Side chains at the interface of a minibinder and aspartate kinase

The surface this binder covers on bacterial aspartate kinase consists mostly of two loops, together with a little of the adjoining strand and helix. The binder is a 72-residue miniprotein.

Target sequence, possibly a single domain of the enzyme: MAGERDLDELLSGLDPVRNPGRYVYCTLPGRVPAGLRPVVTVAEPEGVTFVVAQEEADALGLPYGYVAAWLTLRVHSALEAVGLTAAVAAALAERGISCNVVAGFHHDHLFVPVDEADRAVEALDSLAASRS

Starting binder: DFEEYSVEEVLEIIEELKEEGFLFKFIAGEEDENGISLADTFIQDKDGNFVDVLYFDASKEEAERVLAVINR

Computed backbone of the complex, before any changes:
Amino acid sequence: MAGERDLDELLSGLDPVRNPGRYVYCTLPGRVPAGLRPVVTVAEPEGVTFVVAQEEADALGLPYGYVAAWLTLRVHSALEAVGLTAAVAAALAERGISCNVVAGFHHDHLFVPVDEADRAVEALDSLAASRS
Amino acid sequence: DFEEYSVEEVLEIIEELKEEGFLFKFIAGEEDENGISLADTFIQDKDGNFVDVLYFDASKEEAERVLAVINR
């Protein structure tokens, strides 16, 4: 249950995996509609932000501009670990790939442009290989 | 904060906006122990784009009334 804290261990074992589907960021002033299954919710003063499958948003006509792939870093990282997010984001930024990071209890998750998903996985695999 | 509506307010809004060509989608969750569910009514323009959402809590009968007006 406890996650790894050593940066070199985290990076060498990063293990990025693409989850199936396409995901979008949506917002509403009140609550997430019943029956939706958001991957992420964030409470904000303007309302709720939530990340859902593209087809769920389309069914409600919800506007979005960003269509993402959902990647999970299978390495178990401690929440207090230092440097992992920075290294991941830097590796993707070097290749011009947008990255939105969410720390889960067990894993870090990334949302990257759907058209960049394969390049993102390759970048993170290369990052991991460089630390071995 | 967001506004919550009564069923009568929701029905009045739907009646007015249907005449102007707006579309509606109704989403209800499971009923609680009192027979009340979260019943959100989504307003869309003629092309299906989101315009607004009306949040309200509804009995089964109230939800059926809203659906009847949407489908009329």

All structures and outcomes here are computed, and none is measured in an experiment. Each candidate is made from, and compared with, the best design so far, called the reference.

1. The first candidate changes F to N at position 42, on the binder's second strand, where the ring rests against target L28, P33 and L60. Predicted affinity for the target worsens, and the start remains the reference. No reliable bound structure emerges, but a small polar amide is probably a poor substitute for a ring among these nonpolar side chains.

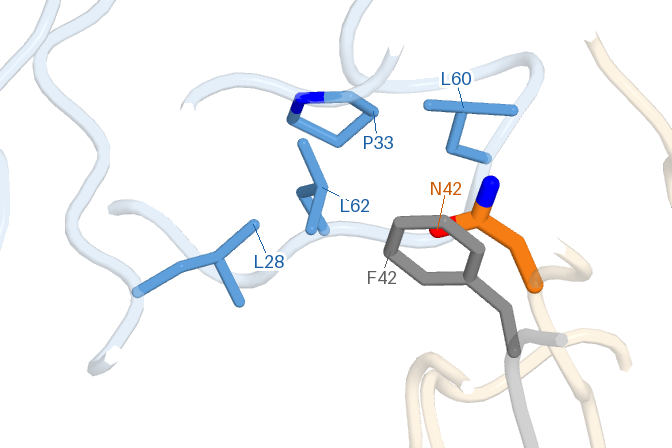
F to N at binder position 42, with the old side chain in gray, the new one in orange, and target L28, P33, L60 and L62 in blue. Throughout, dashed lines are the polar contacts of just the one model drawn; the text follows the consensus of the predictions, so the two can differ.

2. K to W at position 25, on the first strand, replaces a lysine that hydrogen-bonds to the backbone of target A59. The predicted effect is a large impairment, and the mutation is dropped. The binder can no longer be placed with confidence. A rigid indole may not fit where the slender, flexible lysine reaches the target helix.

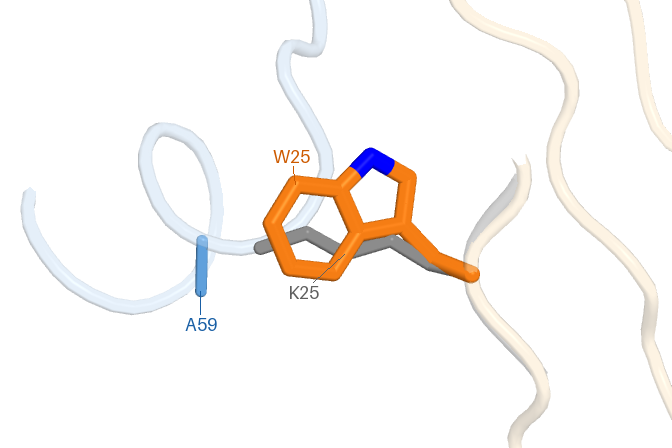
K to W at binder position 25 beside target A59, with the variant laid onto the reference pose.

3. Y to W at position 55 alters a loop residue that lies against target G30 and R31 and hydrogen-bonds to their backbone. This is likely a setback for computed binding, so the tyrosine stays. The new contacts are uncertain, but tryptophan is bulkier and lacks the hydroxyl, so it may be unable to reproduce those bonds.

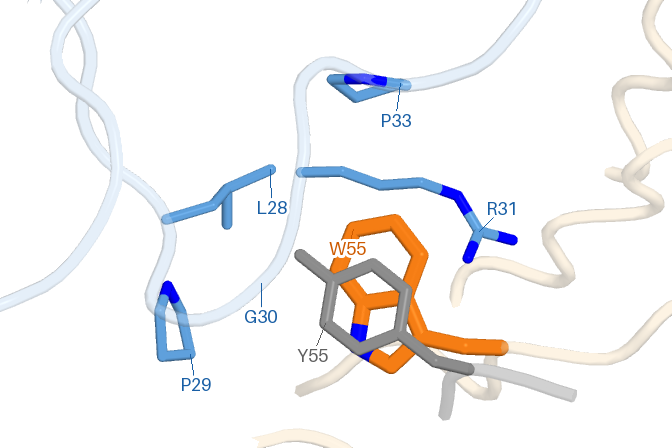
Y to W at binder position 55, with target L28, P29, G30, R31 and P33.

4. F to Q at position 56, on the fourth strand, replaces a residue that only grazes target R31. Predicted affinity falls, and the reference stands. The model finds no dependable pose. So faint a contact hardly explains the loss, and the ring may instead support the binder's own fold.

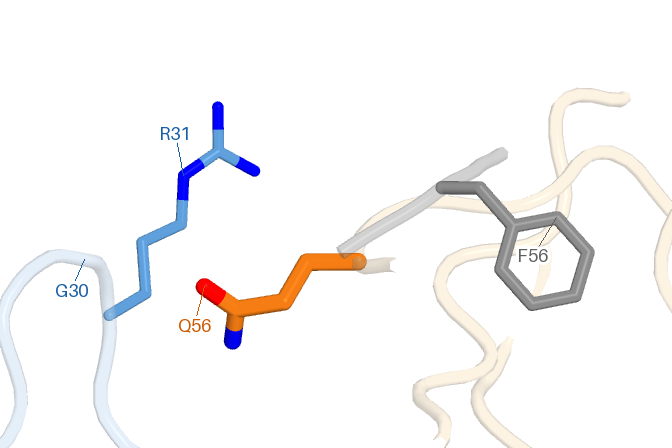
F to Q at binder position 56, near target G30 and R31.

5. I to L at position 27 reshapes a first-strand side chain that touches target A34 and L60. The prediction is a probable improvement, and this candidate becomes the reference. Leucine keeps the same partners, while new hydrogen bonds join the backbone of binder A39 to target R31, and binder D40 to the backbone of target A34. Moving the side chain's branch point may let the neighboring strand settle closer.

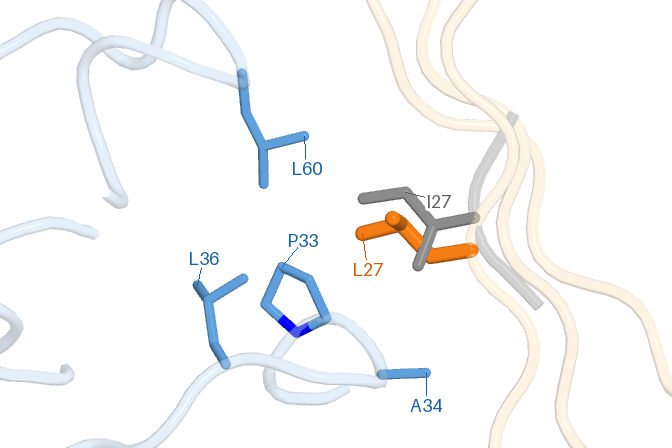
I to L at binder position 27, among target P33, A34, L36 and L60.

6. F to I at position 56 changes a residue whose backbone now hydrogen-bonds to target R31. This is likely a wash for predicted binding, and it is not carried forward. The backbone bond survives, although binder F2 loses touch with target P29. Taken with the glutamine result, this suggests that nonpolar character matters more here than an aromatic ring.

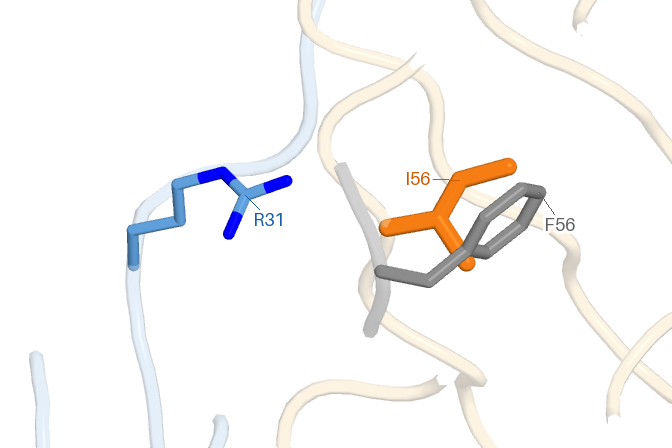
F to I at binder position 56, next to target R31.

7. F to T at position 2 removes a ring that reaches from a binder loop onto target P29 and G30. Computed affinity worsens, and the reference is unchanged. Threonine reaches only the glycine, probably because it is too short to cover this stretch of target loop.

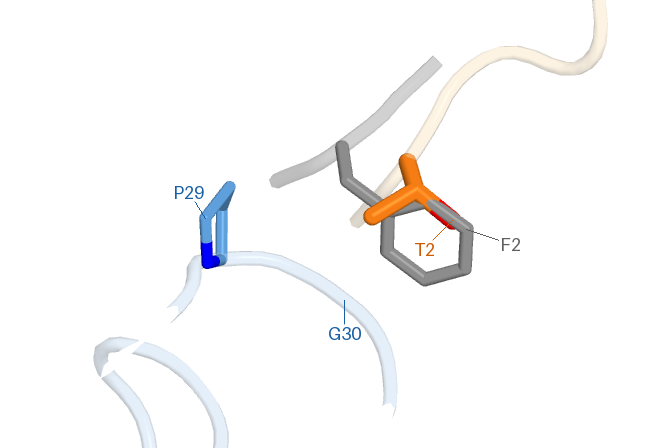
F to T at binder position 2, with target P29 and G30.

8. Y to Q at position 55 replaces the tyrosine that packs against and hydrogen-bonds to target G30 and R31. The model indicates an impairment, so tyrosine is kept. Glutamine holds on to target R31 but not G30. Other contacts shift too: binder F42 trades target L28 for L62, binder E4 loses its salt bridge to target R31, and binder F50 loses its backbone bond to target G61. Since tryptophan also fares worse, tyrosine's particular shape and hydroxyl seem to matter.

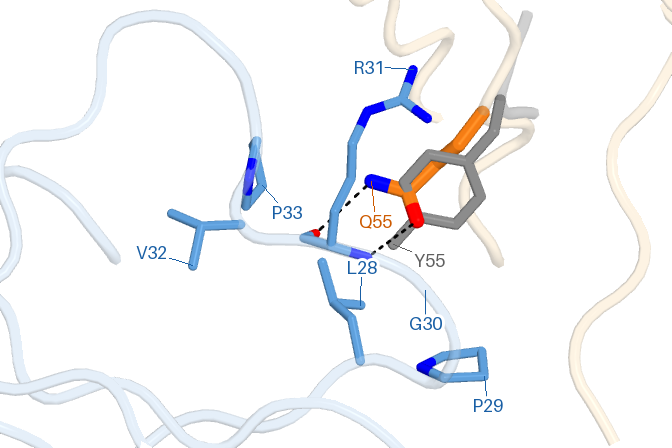
Y to Q at binder position 55, along target L28 through P33.

9. This candidate combines F to L at position 2, F to V at position 42 and Q to F at position 44. Binder F2 covers target P29 and G30, binder F42 meets target L28, P33 and L60, and binder Q44, on the second strand, hydrogen-bonds to the backbone of target A59 and L60. The set is a predicted setback and is dropped. No trustworthy pose results. Smaller nonpolar side chains and the loss of the amide could all contribute.

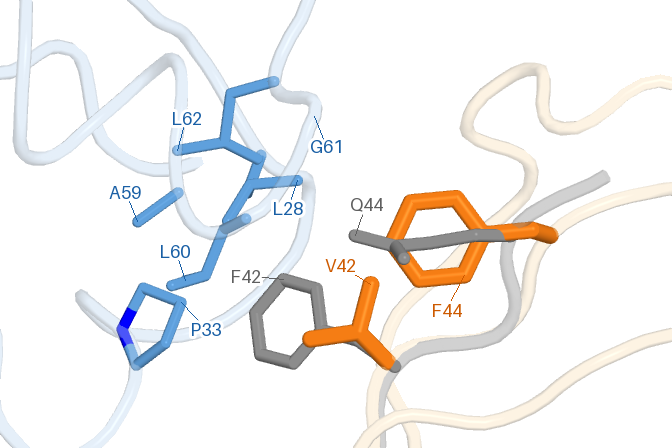
F to V at binder position 42 and Q to F at position 44, with target L28, P33 and A59 through L62.

10. E to L at position 4 removes a loop glutamate that forms a salt bridge with target R31. Predicted affinity improves, making this the new reference. Leucine only brushes the arginine. Binder L27 and D40 also lose their contacts with target A34, and binder Y55 its hydrogen bond to the backbone of target R31. These changes are all losses and do not explain the gain.

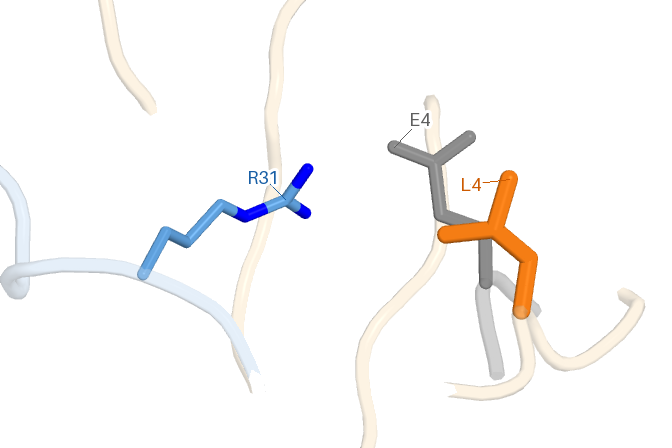
E to L at binder position 4, near target R31.

11. Three loop mutations come together: D to Y at position 1, F to D at position 50 and Y to W at position 55. Binder D1 scarcely reaches target P45, and binder Y55 lies on target G30 and R31. Binder F50 nestles against target L28, L62 and P63, with a backbone-to-backbone hydrogen bond to G61. The computed result is a large impairment, and none is kept. The pose is unresolved. The tryptophan is already unfavorable alone, and a carboxylate in the nonpolar site around position 50 plausibly adds to the cost.

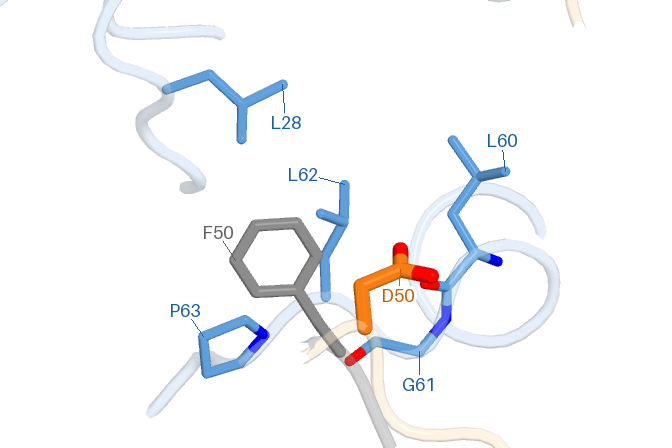
F to D at binder position 50, laid onto the reference pose, with target L28 and L60 through P63.

12. L to E at position 38, on the second strand, replaces a leucine that leans on target R31. This is likely an improvement in modelled binding, and it enters the reference. Glutamate keeps the packing and adds a salt bridge to the arginine. Binder F2 now touches that arginine too, while binder A39 loses its backbone bond to it. The benefit probably comes from pairing charges without giving up side-chain contact.

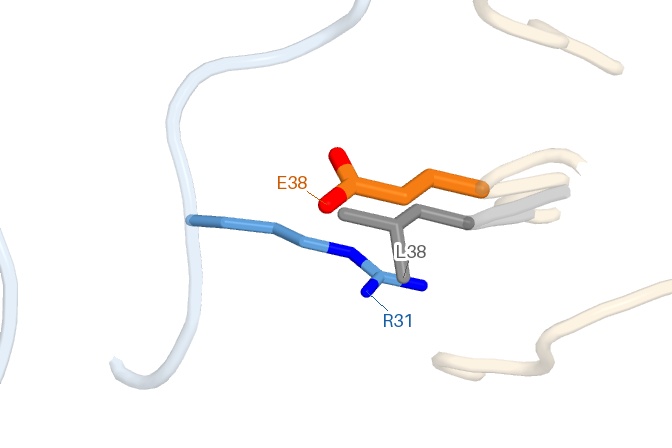
L to E at binder position 38, beside target R31.

13. Here the mutations are F to I at position 2, D to Q at position 40 and F to H at position 50. Binder F2 touches target G30 and R31, binder D40 on the second strand forms a salt bridge with that arginine, and binder F50 covers target L28, L62 and P63. Predicted affinity drops sharply, and the reference stands. Isoleucine meets target P29 and G30, glutamine exchanges the salt bridge for a hydrogen bond to the backbone of target A34, and histidine loses target L28. Binder D57 also loses its salt bridge to target R31. Weaker charge pairing and thinner packing may both contribute, though no mutation is isolated.

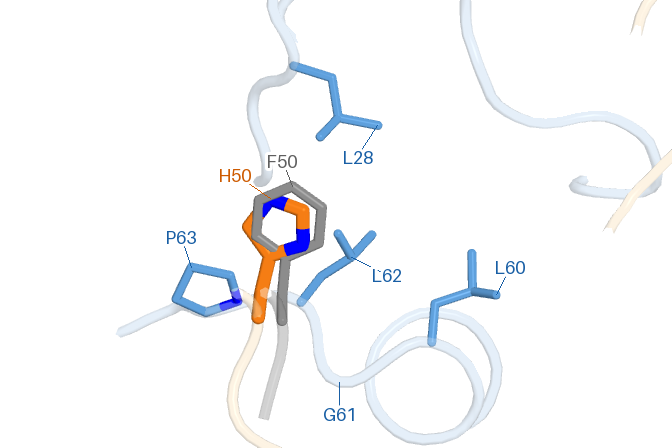
F to H at binder position 50, with target L28 and L60 through P63.

14. E to K at position 19 reverses a charge on the first helix, at a site with no lasting target contact. The prediction is a probable wash, and glutamate stays. Lysine finds no steady partner either, presumably because it lies too far from the interface.

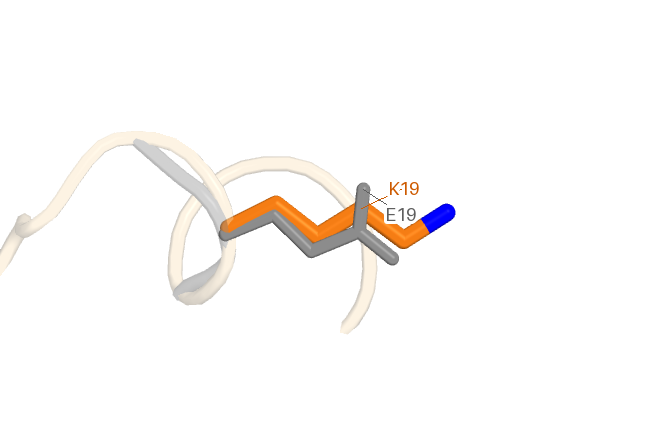
E to K at binder position 19, with no target residue near enough to draw.

15. G to S at position 48 adds a small side chain to a loop residue that skims target L60 and G61. This likely leaves computed binding about the same, and it is not retained. Serine makes only glancing contact with target G61, so the rim seems to have room for it but little to offer.

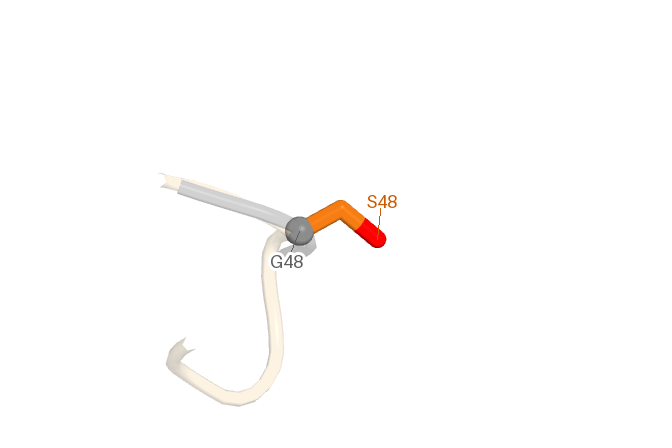
G to S at binder position 48, with no target residue close enough to show.

16. D to Q at position 57, on the fourth strand, neutralizes a residue that forms a salt bridge with target R31. Expected affinity worsens, so aspartate remains. Glutamine has no steady target contact. Binder F2 also slips off the arginine, although binder A39 regains its backbone bond to it. The missing negative charge is the likeliest cause.

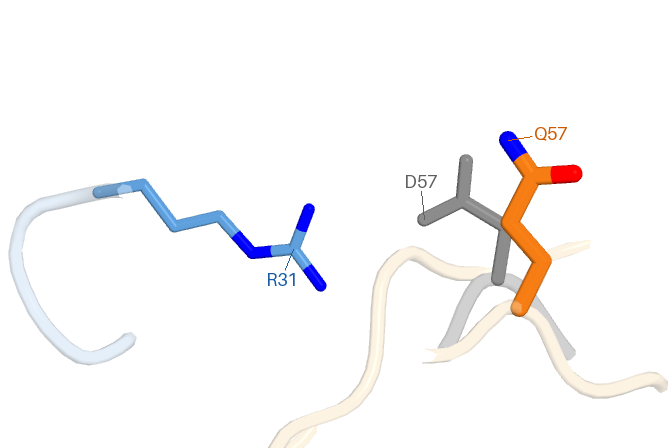
D to Q at binder position 57, near target R31.

17. This candidate carries F to Y at position 2, E to R at position 8 and F to L at position 56. Binder F2 rests on target G30 and R31, binder E8 on the first helix has no steady target partner, and binder F56 bonds to the arginine through its backbone. The model points to an improvement, and all three join the reference. Tyrosine spans target P29, G30 and R31 and hydrogen-bonds to R31. Binder R8 stays clear of the target, and binder L56 keeps the backbone bond. The new contacts belong to the tyrosine, but the gain can be assigned only to the set.

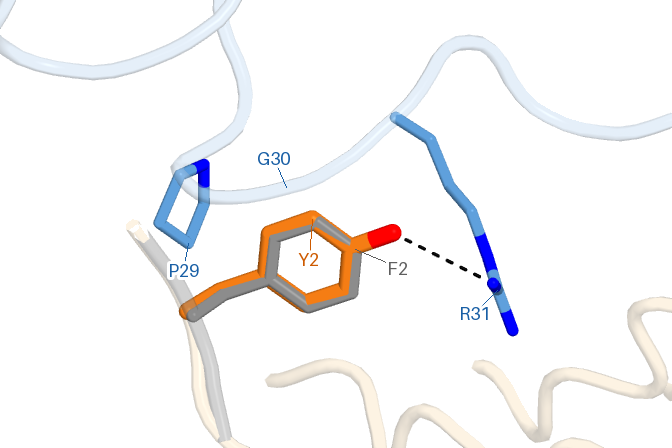
F to Y at binder position 2, with target P29, G30 and R31.

18. K to V at position 25, L to F at position 27 and D to E at position 57 all fall on strands. Binder K25 now packs against target L60, binder L27 against target P33 and L60, and binder D57 pairs with target R31. The combination is likely a setback for predicted binding and is discarded. Those contacts all persist, the phenylalanine also reaches target G35, and binder Y55 regains its bond to the backbone of target R31. The contacts leave this result unexplained.

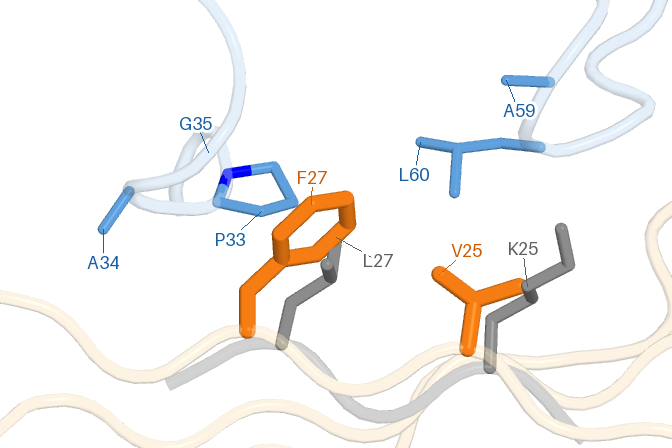
L to F at binder position 27 and K to V at position 25, with target P33, A34, G35, A59 and L60.

19. This candidate has Y to E at position 2, Q to L at position 44 and F to S at position 50. Binder Y2 covers target P29 through R31, binder Q44 hydrogen-bonds to the backbone of target L60, and binder F50 sits on target L28, L62 and P63. Predicted affinity declines, and the reference holds. Glutamate forms a salt bridge with target R31 but gives up P29, and leucine hardly reaches target L60. Serine keeps the backbone bond to target G61 and contact with L62, but loses L28 and P63. The added charge pair apparently cannot offset the combined losses.

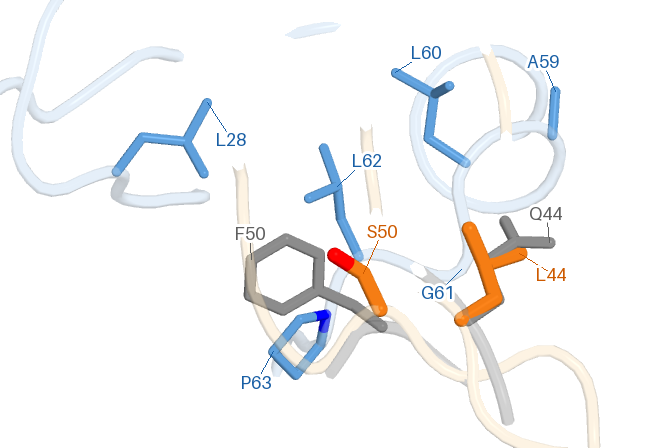
F to S at binder position 50 and Q to L at position 44, with target L28 and A59 through P63.

The best design is candidate 17, which is predicted to bind far better than the start. It carries F to Y at position 2, E to L at position 4, E to R at position 8, I to L at position 27, L to E at position 38 and F to L at position 56.

Final binder: DYELYSVREVLEIIEELKEEGFLFKFLAGEEDENGISEADTFIQDKDGNFVDVLYLDASKEEAERVLAVINR

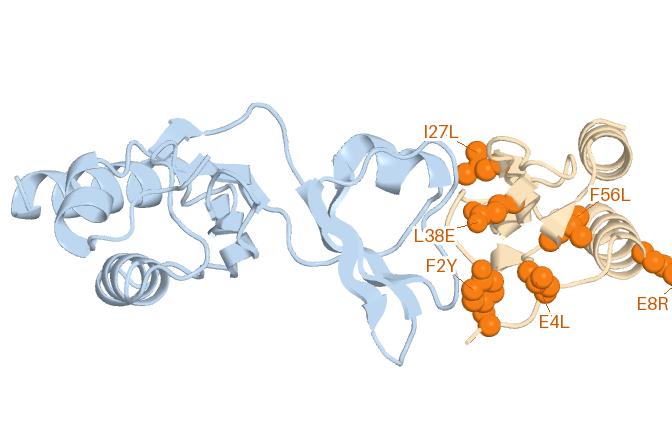
The whole final complex, with the target in pale blue, the binder in pale orange, and side chains that differ from the start as orange spheres.

The predictions favor a binder that surrounds target R31 with acids and covers its loop with aromatic rings. Binder E38, D40 and D57 supply the salt bridges, and tyrosines at positions 2 and 55 combine packing with hydrogen bonding. Binder position 56 bonds through its backbone and appears to suit F, I or L. An acid is not favored everywhere near the arginine, since leucine does better than glutamate at binder position 4.

Over the nonpolar patch of target L28, P33, L60, L62 and P63, the predictions favor leucine at binder position 27 and phenylalanine at 42 and 50, with binder K25 and Q44 meeting target L60. The evidence for positions 40, 44 and 50 comes only from combined mutations, while the changes tried at 19 and 48 make little difference. The predictions argue against trading interface rings for small or polar side chains, neutralizing binder D57, and placing tryptophan at binder position 25 or 55.